Notes on a minibinder for a CspA-family cold shock protein from Tardiphaga

The target was a cold shock protein of the CspA family from Tardiphaga, with this sequence: MSDNLTNDGTVFIDGIQAGPVFYWLTLVEETGSVIAEGCISASEELMLRIAASEQVKLQLDEGPTFSLEIEGGASGTRWIRLSKL

The starting binder, which served as the first template, was: MTMAELLKEIRSIATKEFEKVATILYRAAKKKREEGDPDAETVQAIADGFVTGFRDLRSEINKRIKEAEQ

This is the structural model for those sequences.
């Protein structure tokens, strides 16, 4: 199985579906709640909403949902971490 | 093979190649930033452009898959 996850996903802000994102993630060793890190890319408007919010979740493709935390990055693409809910 | 199936296969191949290149670019940018290398911002900008271009391509492929399935 690949150590990387790259696909389309759905972002939820405060429990409400906010829009689609493209993610590119690397699985990390489970030594805490963090399960992946990498990048997301979406429309500029959605990226601004994500950056302004504290309760953001990402649903991977048709799979599980995780808490999303932005760590940094350049305009248009953000470095993120995903954690167990 | 249907058109939708062919497009999904192409998307998969392209996405795997994107993953390889994007990993190299972002790791290089991160390493340069940690080392204080002045080139870090340039490598980041190149990586951002690559990701944006691929996202647009993938979005177009997704649109055509949806059209082919109708």
């Amino acid at each position: 199985m690949s150590d990387n996850l790259t696909n389309d996903g759905t972002v939820f802000i405060d429990g409400i579906q906010a829009g689609p994102v493209f993610y590119w993630l690397t699985l990390v060793e489970e030594t805490g709640s963090v399960i992946a890190e990498g990048c997301i890319s979406a429309s500029e408007e959605l990226m601004l909403r994500i950056a302004a919010s504290e309760q953001v979740k990402l649903q991977l493709d048709e799979g599980p949902t995780f808490s999303l935390e932005i760590e940094g990055g350049a305009s248009g693409t953000r470095w993120i971490r995903l954690s167990k809910l | 093979m249907t058109m939708a199936e062919l497009l999904k296969e192409i998307r998969s191949i392209a996405t795997k190649e994107f993953e390889k290149v994007a990993t190299i670019l972002y790791r290089a940018a991160k390493k340069k930033r940690e080392e204080g290398d002045p080139d870090a911002e340039t490598v980041q900008a190149i990586a951002d452009g690559f990701v944006t271009g691929f996202r647009d391509l993938r979005s177009e492929i997704n649109k055509r898959i949806k059209e082919a399935e109708q």

Every structure and every binding outcome described here was computed by a structure prediction model, and none was measured in a laboratory.

The first variant carried F54S. Phe54, on the binder's second helix, lay against the target's Phe22. Predicted binding was reduced, and the template was kept. The model no longer settled on a dependable placement for the binder, so Ser54 cannot be assigned any contacts. A likely reason is that serine is too small and polar to replace the ring-to-ring contact with Phe22.

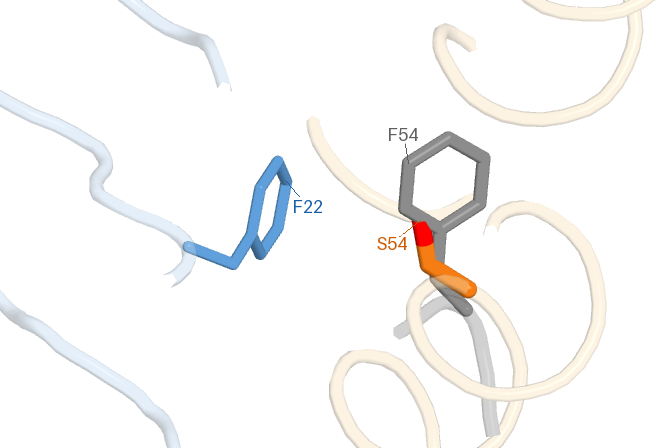
Close-up of F54S laid onto the earlier design's pose, with the old side chain in gray, the new one in orange and the target's Phe22 in blue. Here and below, any dashes link polar atoms that lie close in one sampled model; the text counts only contacts that most of the models share.

The next variant carried E19M. Glu19, on the first helix, touched the target's Asn4 and Thr6 and hydrogen-bonded to Thr6. With methionine there, predicted binding was reduced and the template stood. No reliable position emerged for Met19. Methionine's side chain cannot hydrogen-bond as a carboxylate does, which probably left the polar Asn4 and Thr6 poorly matched.

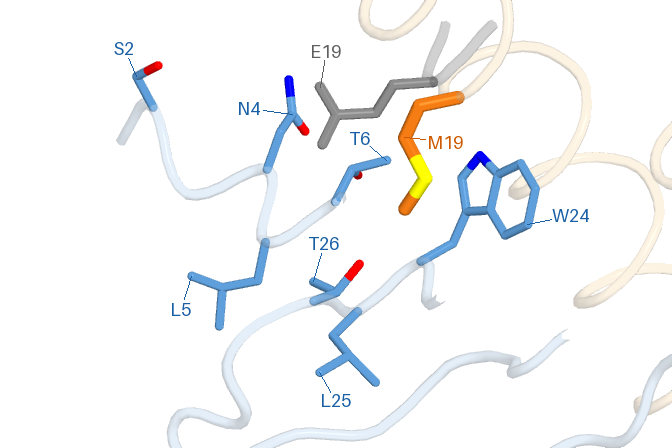
Close-up of E19M, with target residues including Asn4, Thr6 and Trp24.

A triple variant followed: F18S, R27Q and R55Q. Phe18 lay against the target's Thr6, Phe22 and Trp24. Arg27 had no steady contact with the target. Arg55 touched Phe22, Ser41 and Ala42, with hydrogen bonds to Ser41 and the backbone of Ala42. Predicted binding was reduced, so the template did not change. The interface was not modelled with any certainty. The loss of Phe18's aromatic surface may have contributed, but the mutations were not tested apart.

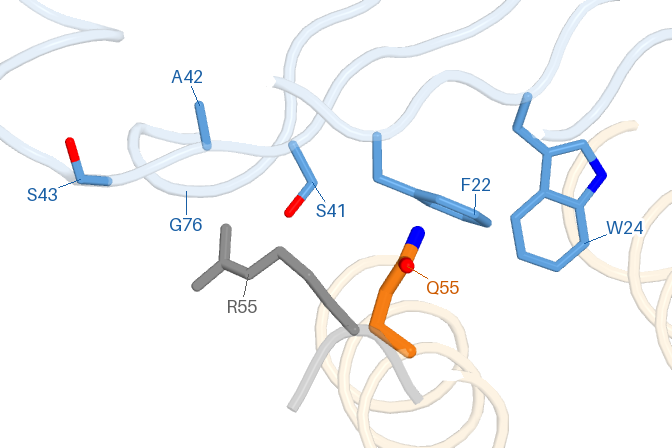
Close-up of R55Q, with target residues including Phe22, Ser41 and Ala42.

Another variant combined K30R, R58S and N62L. Lys30 made no steady contact. Arg58 hydrogen-bonded to the target's Asn7, formed a salt bridge with Asp8 and touched Phe22, while Asn62 hydrogen-bonded to Asp8. This combination also reduced predicted binding, and the template was retained. The new side chains had no trustworthy placement. Neither serine nor leucine carries a positive charge to pair with Asp8, a plausible part of the loss, though the mutations cannot be separated.

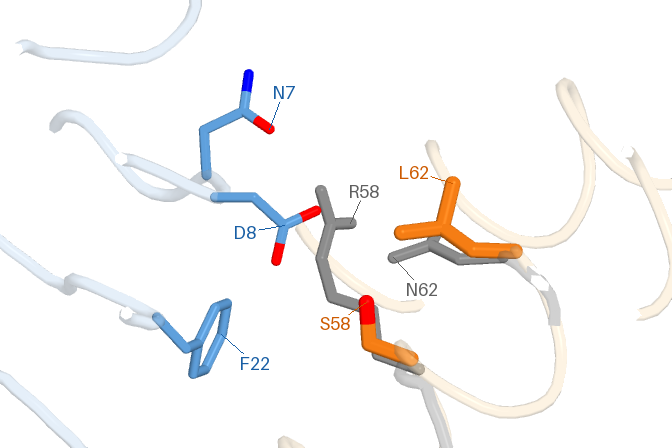
Close-up of R58S and N62L laid onto the earlier design's pose, with the target's Asn7, Asp8 and Phe22.

E19I, R55K and N62Y were then tried together. In the template, Glu19 bonded to Thr6, Arg55 reached Ser41 and Ala42, and Asn62 bonded to Asp8. Predicted binding was again reduced, and the template stayed in place. No contacts could be read with confidence. Isoleucine cannot make Glu19's hydrogen bond, which may have mattered, but lysine at 55 and tyrosine at 62 changed at the same time.

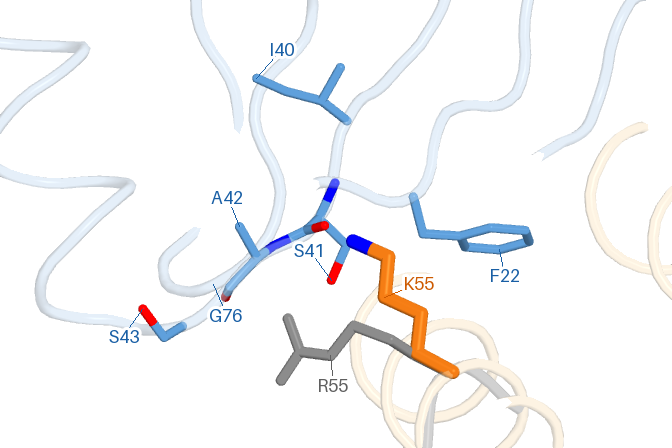
Close-up of R55K laid onto the earlier design's pose, with target residues including Phe22, Ser41 and Ala42.

The next variant joined Y26H, A40L and A45K. Tyr26, on the first helix, touched the target's Trp24, Cys39 and Trp79, while Ala40 and Ala45, on the second helix, had no steady contact. Predicted binding was greatly improved, and this variant became the template. His26 touched Trp24, Glu37 and Trp79; Leu40 and Lys45 still met nothing steadily. Elsewhere, Ala29 now touched Trp79, Gln44 touched Gly73 and Lys30 formed a salt bridge with Glu37, while Asn62 lost its bond to Asp8. The new charge pairing with Glu37 may have helped, but the contacts do not show which mutation was responsible.

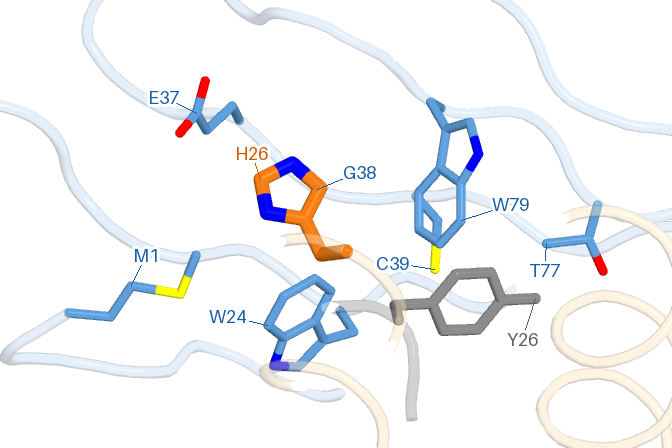
Close-up of Y26H, with target residues including Trp24, Glu37, Cys39 and Trp79.

F54R was tried on this new template, where Phe54 still lay against the target's Phe22. Predicted binding was sharply reduced, and the template was unchanged. Arg54 had no dependable placement. Its charged end was probably a poor substitute for a ring beside Phe22.

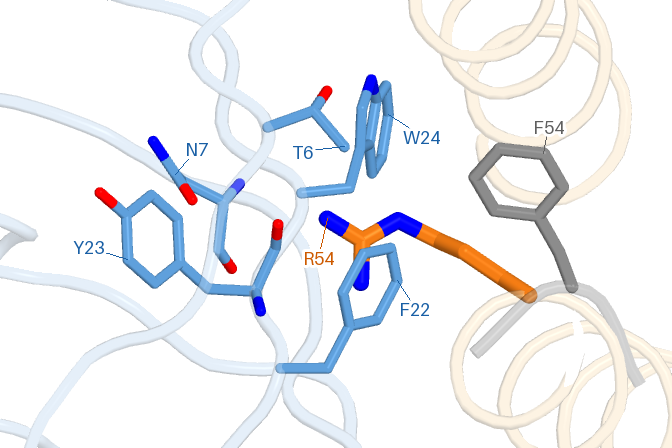
Close-up of F54R laid onto the earlier design's pose, with target residues including Thr6, Phe22 and Trp24.

A further variant held E19Q, A29G and V51I. Glu19 touched Asn4 and Trp24 and bonded to Thr6; Ala29 touched Trp79; Val51 touched Phe22, Cys39 and Thr77. Predicted binding fell sharply, and the template was kept. Yet Gln19 and Ile51 preserved the contacts of the residues they replaced, and only Gly29 lost its contact, with Trp79. The loss of alanine's small nonpolar side chain is therefore one suspect, though the combination leaves this unproven.

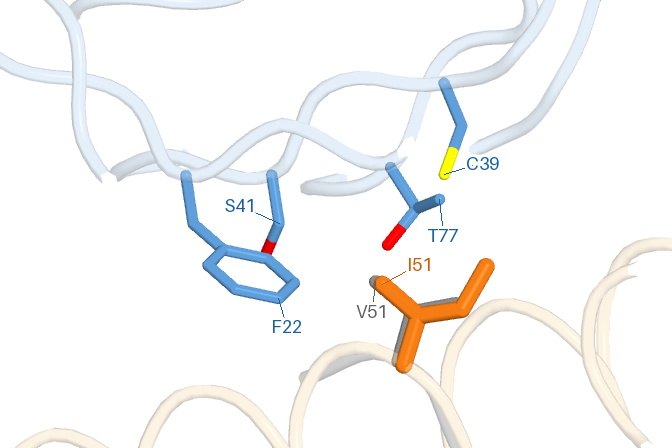
Close-up of V51I, with the target's Phe22, Cys39, Ser41 and Thr77.

F54D put an acidic side chain where Phe54 touched Phe22. Predicted binding was sharply reduced, leaving the template as it was. The binder's position became uncertain, and no contact could be assigned to Asp54. A small charged group probably suits this aromatic neighbour badly.

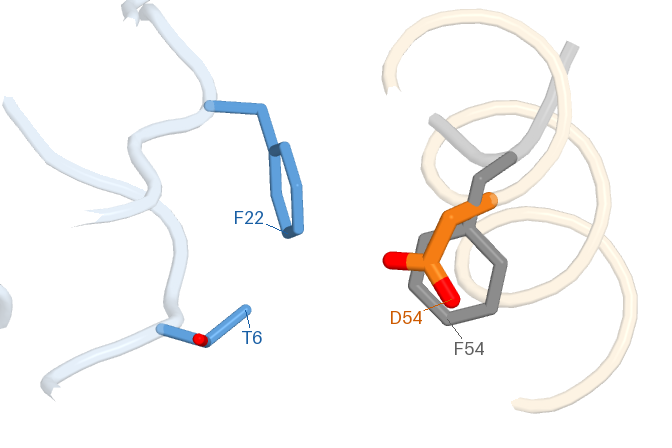
Close-up of F54D, with the target's Thr6 and Phe22.

H26V replaced the histidine that touched Trp24, Glu37 and Trp79. Predicted binding dropped sharply, and the template kept His26. Val26 was not placed with confidence. Valine has neither a ring to set against the tryptophans nor a polar group to offer Glu37, which may explain the result.

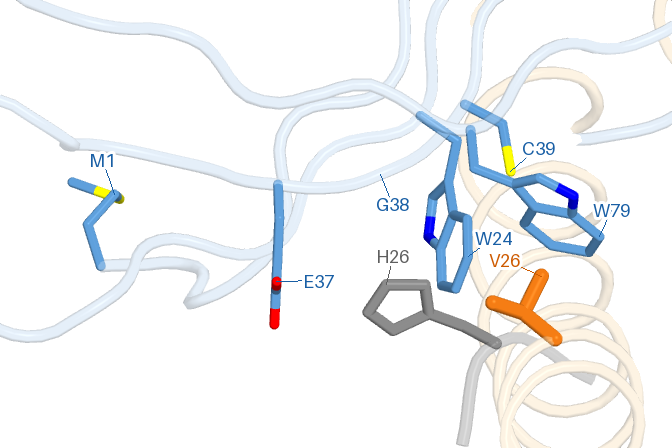
Close-up of H26V, with target residues including Trp24, Glu37 and Trp79.

Q44D changed a second-helix residue that touched the target's Gly73. Predicted binding was improved, and Q44D was carried forward in the new template. Asp44 kept its contact with Gly73 and gained a hydrogen bond to Trp79. Arg33 now touched Glu71 and bonded to its backbone, while Arg55 exchanged its bonds to Ser41 and the backbone of Ala42 for one to the backbone of Ser41. The shorter polar side chain may simply fit better beside Gly73 and Trp79.

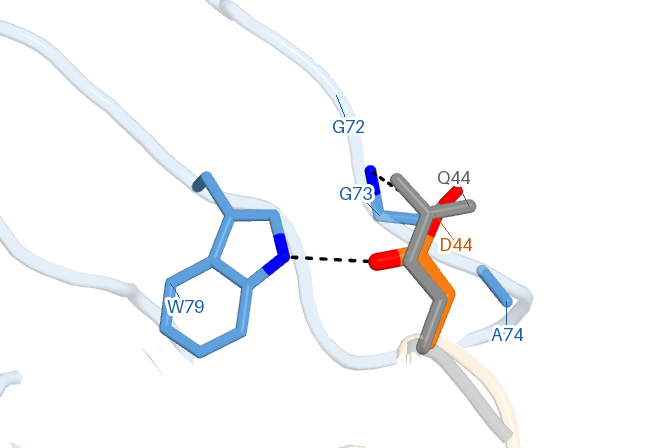
Close-up of Q44D, with the target's Gly72, Gly73, Ala74 and Trp79.

The next variant combined A22W, D44N and F54M. Ala22 touched Trp24, Asp44 touched Gly73 and bonded to Trp79, and Phe54 touched Phe22. Predicted binding was sharply reduced, and the template remained. Trp22 reached Trp24, Gly38, Cys39 and Trp79, Asn44 kept Asp44's contacts, and Met54 touched Phe22 and Trp24. However, Phe18 lost Thr6 and Phe22, and His26 lost Trp24. The bulk of Trp22 may have crowded its neighbours, although its effect was not isolated.

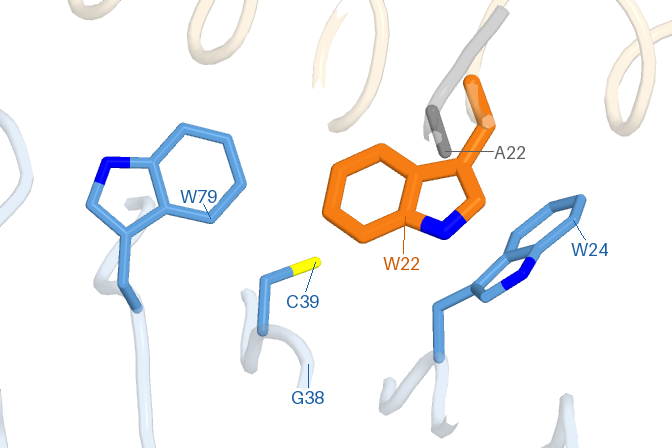
Close-up of A22W, with the target's Trp24, Gly38, Cys39 and Trp79.

H26Y, E34K and R58Y were tested together. His26 touched Trp24, Glu37 and Trp79; Glu34 had no steady contact; Arg58 touched and hydrogen-bonded to Asn7 and formed a salt bridge with Asp8. Predicted binding was essentially unchanged, and the template was not replaced. Tyr26 kept the histidine's contacts and added a hydrogen bond to Glu37. Lys34 touched nothing steadily, while Tyr58 kept its bond to Asn7 and met Phe22 but gave up the salt bridge. Tyrosine's ring and hydroxyl group plausibly let it stand in at both positions.

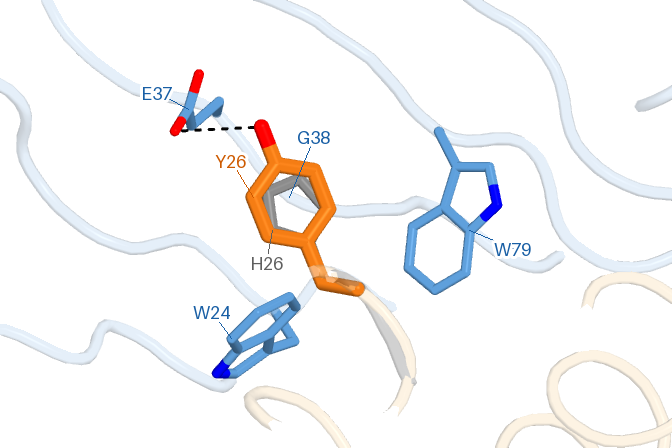
Close-up of H26Y, with the target's Trp24, Glu37, Gly38 and Trp79.

Another variant carried F18K, D44G and R58M. Phe18 touched Thr6, Phe22 and Trp24; Asp44 met Gly73 and Trp79; Arg58 paired with Asp8 and bonded to Asn7. Predicted binding was sharply reduced, and the template was kept. No new contacts could be trusted. Replacing Phe18's ring with a charged chain is one likely contributor among the three.

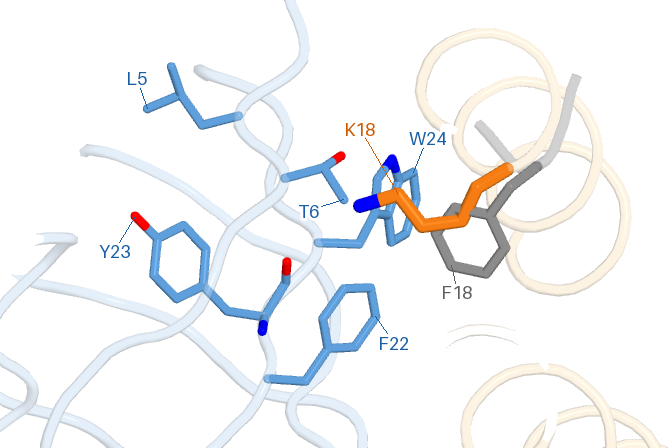
Close-up of F18K laid onto the earlier design's pose, with target residues including Thr6, Phe22 and Trp24.

R33D, R55Y and R58S came next. Arg33 touched Glu71 and bonded to its backbone, Arg55 touched Phe22 and Ser41 and bonded to the backbone of Ser41, and Arg58 held Asn7 and Asp8. Predicted binding was sharply reduced, with no change to the template. The modelled interface was no longer dependable. Three positive charges disappeared at once, and Asp33 would also tend to repel Glu71, but the individual effects remain unknown.

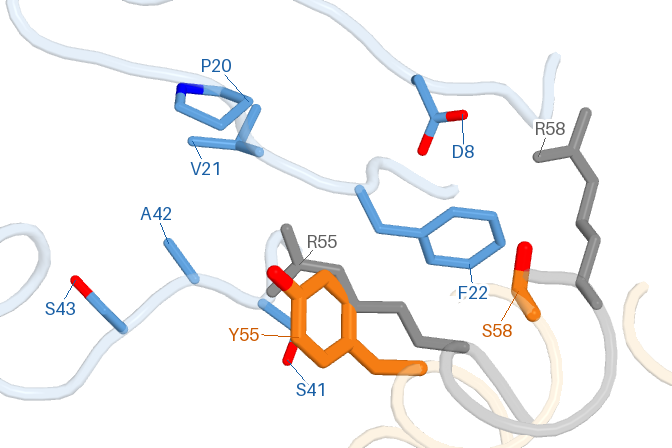
Close-up of R55Y and R58S, with target residues including Asp8, Phe22, Ser41 and Ala42.

E19D shortened the acidic residue that touched Asn4 and Trp24 and bonded to Thr6. Predicted binding was about the same, so the template kept Glu19. Asp19 still touched Asn4 and bonded to Thr6, with a further hydrogen bond to Trp24. Keeping the acidic group probably preserved the match to this polar edge.

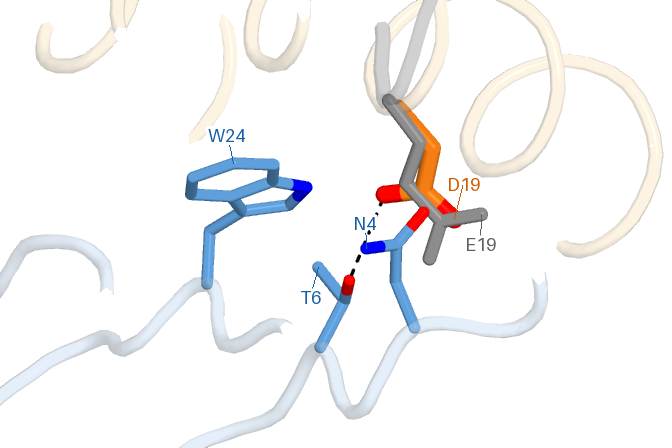
Close-up of E19D, with the target's Asn4, Thr6 and Trp24.

The next variant combined D44R, D48S and R55I. Asp44 touched Gly73 and bonded to Trp79, Asp48 touched Thr77 and hydrogen-bonded to it, including its backbone, and Arg55 met Phe22 and Ser41. Predicted binding was sharply reduced, and the template stood. None of the replacements had a reliable placement. Isoleucine cannot supply Arg55's hydrogen bond, one possible factor among several.

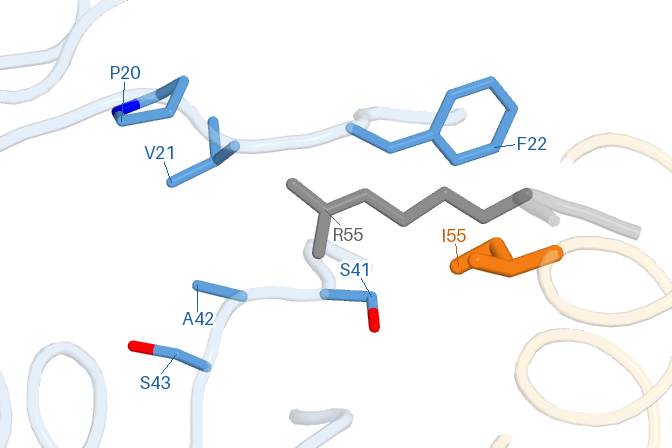
Close-up of R55I, with target residues including Phe22, Ser41 and Ala42.

The best design was therefore the template carrying Y26H, A40L, A45K and Q44D, whose predicted binding was far better than that of the starting binder: MTMAELLKEIRSIATKEFEKVATILHRAAKKKREEGDPDLETVDKIADGFVTGFRDLRSEINKRIKEAEQ

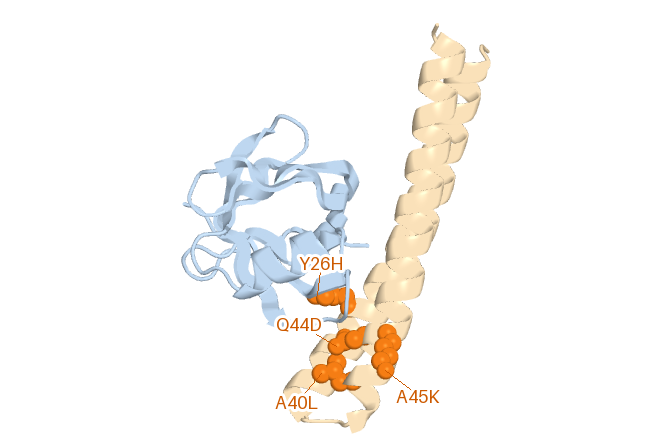
The whole final complex, with the target in pale blue, the binder in pale orange and the side chains that differ from the start as orange spheres.

Taken together, the predictions favor a binder that covers the target's Phe22, Trp24 and Trp79 with nonpolar and aromatic side chains and meets the surrounding polar residues with matched partners. Position 54 gave the clearest lesson: phenylalanine suited Phe22, while serine, arginine and aspartate each did worse on their own. Methionine was tried there only in company. Phe18 appears to play a similar role, but its replacements were never isolated. At position 26, a ring able to reach the tryptophans and Glu37 is favored; histidine and tyrosine both served in the later template, whereas valine did not.

Around this center, position 19 favors an acidic side chain facing Asn4 and Thr6, and methionine should be avoided. Aspartate at 44 was preferred to glutamine beside Gly73 and Trp79. Arginine at 55 is a sensible choice near Ser41, since every variant that replaced it did worse, though always alongside other mutations. Arginine at 58 can pair with Asp8, but tyrosine was tolerated in one combination, so the charge may not be essential. Small nonpolar residues at 22 and 29 are the cautious choice near the tryptophans, as tryptophan at 22 and glycine at 29 appeared only in weaker combinations.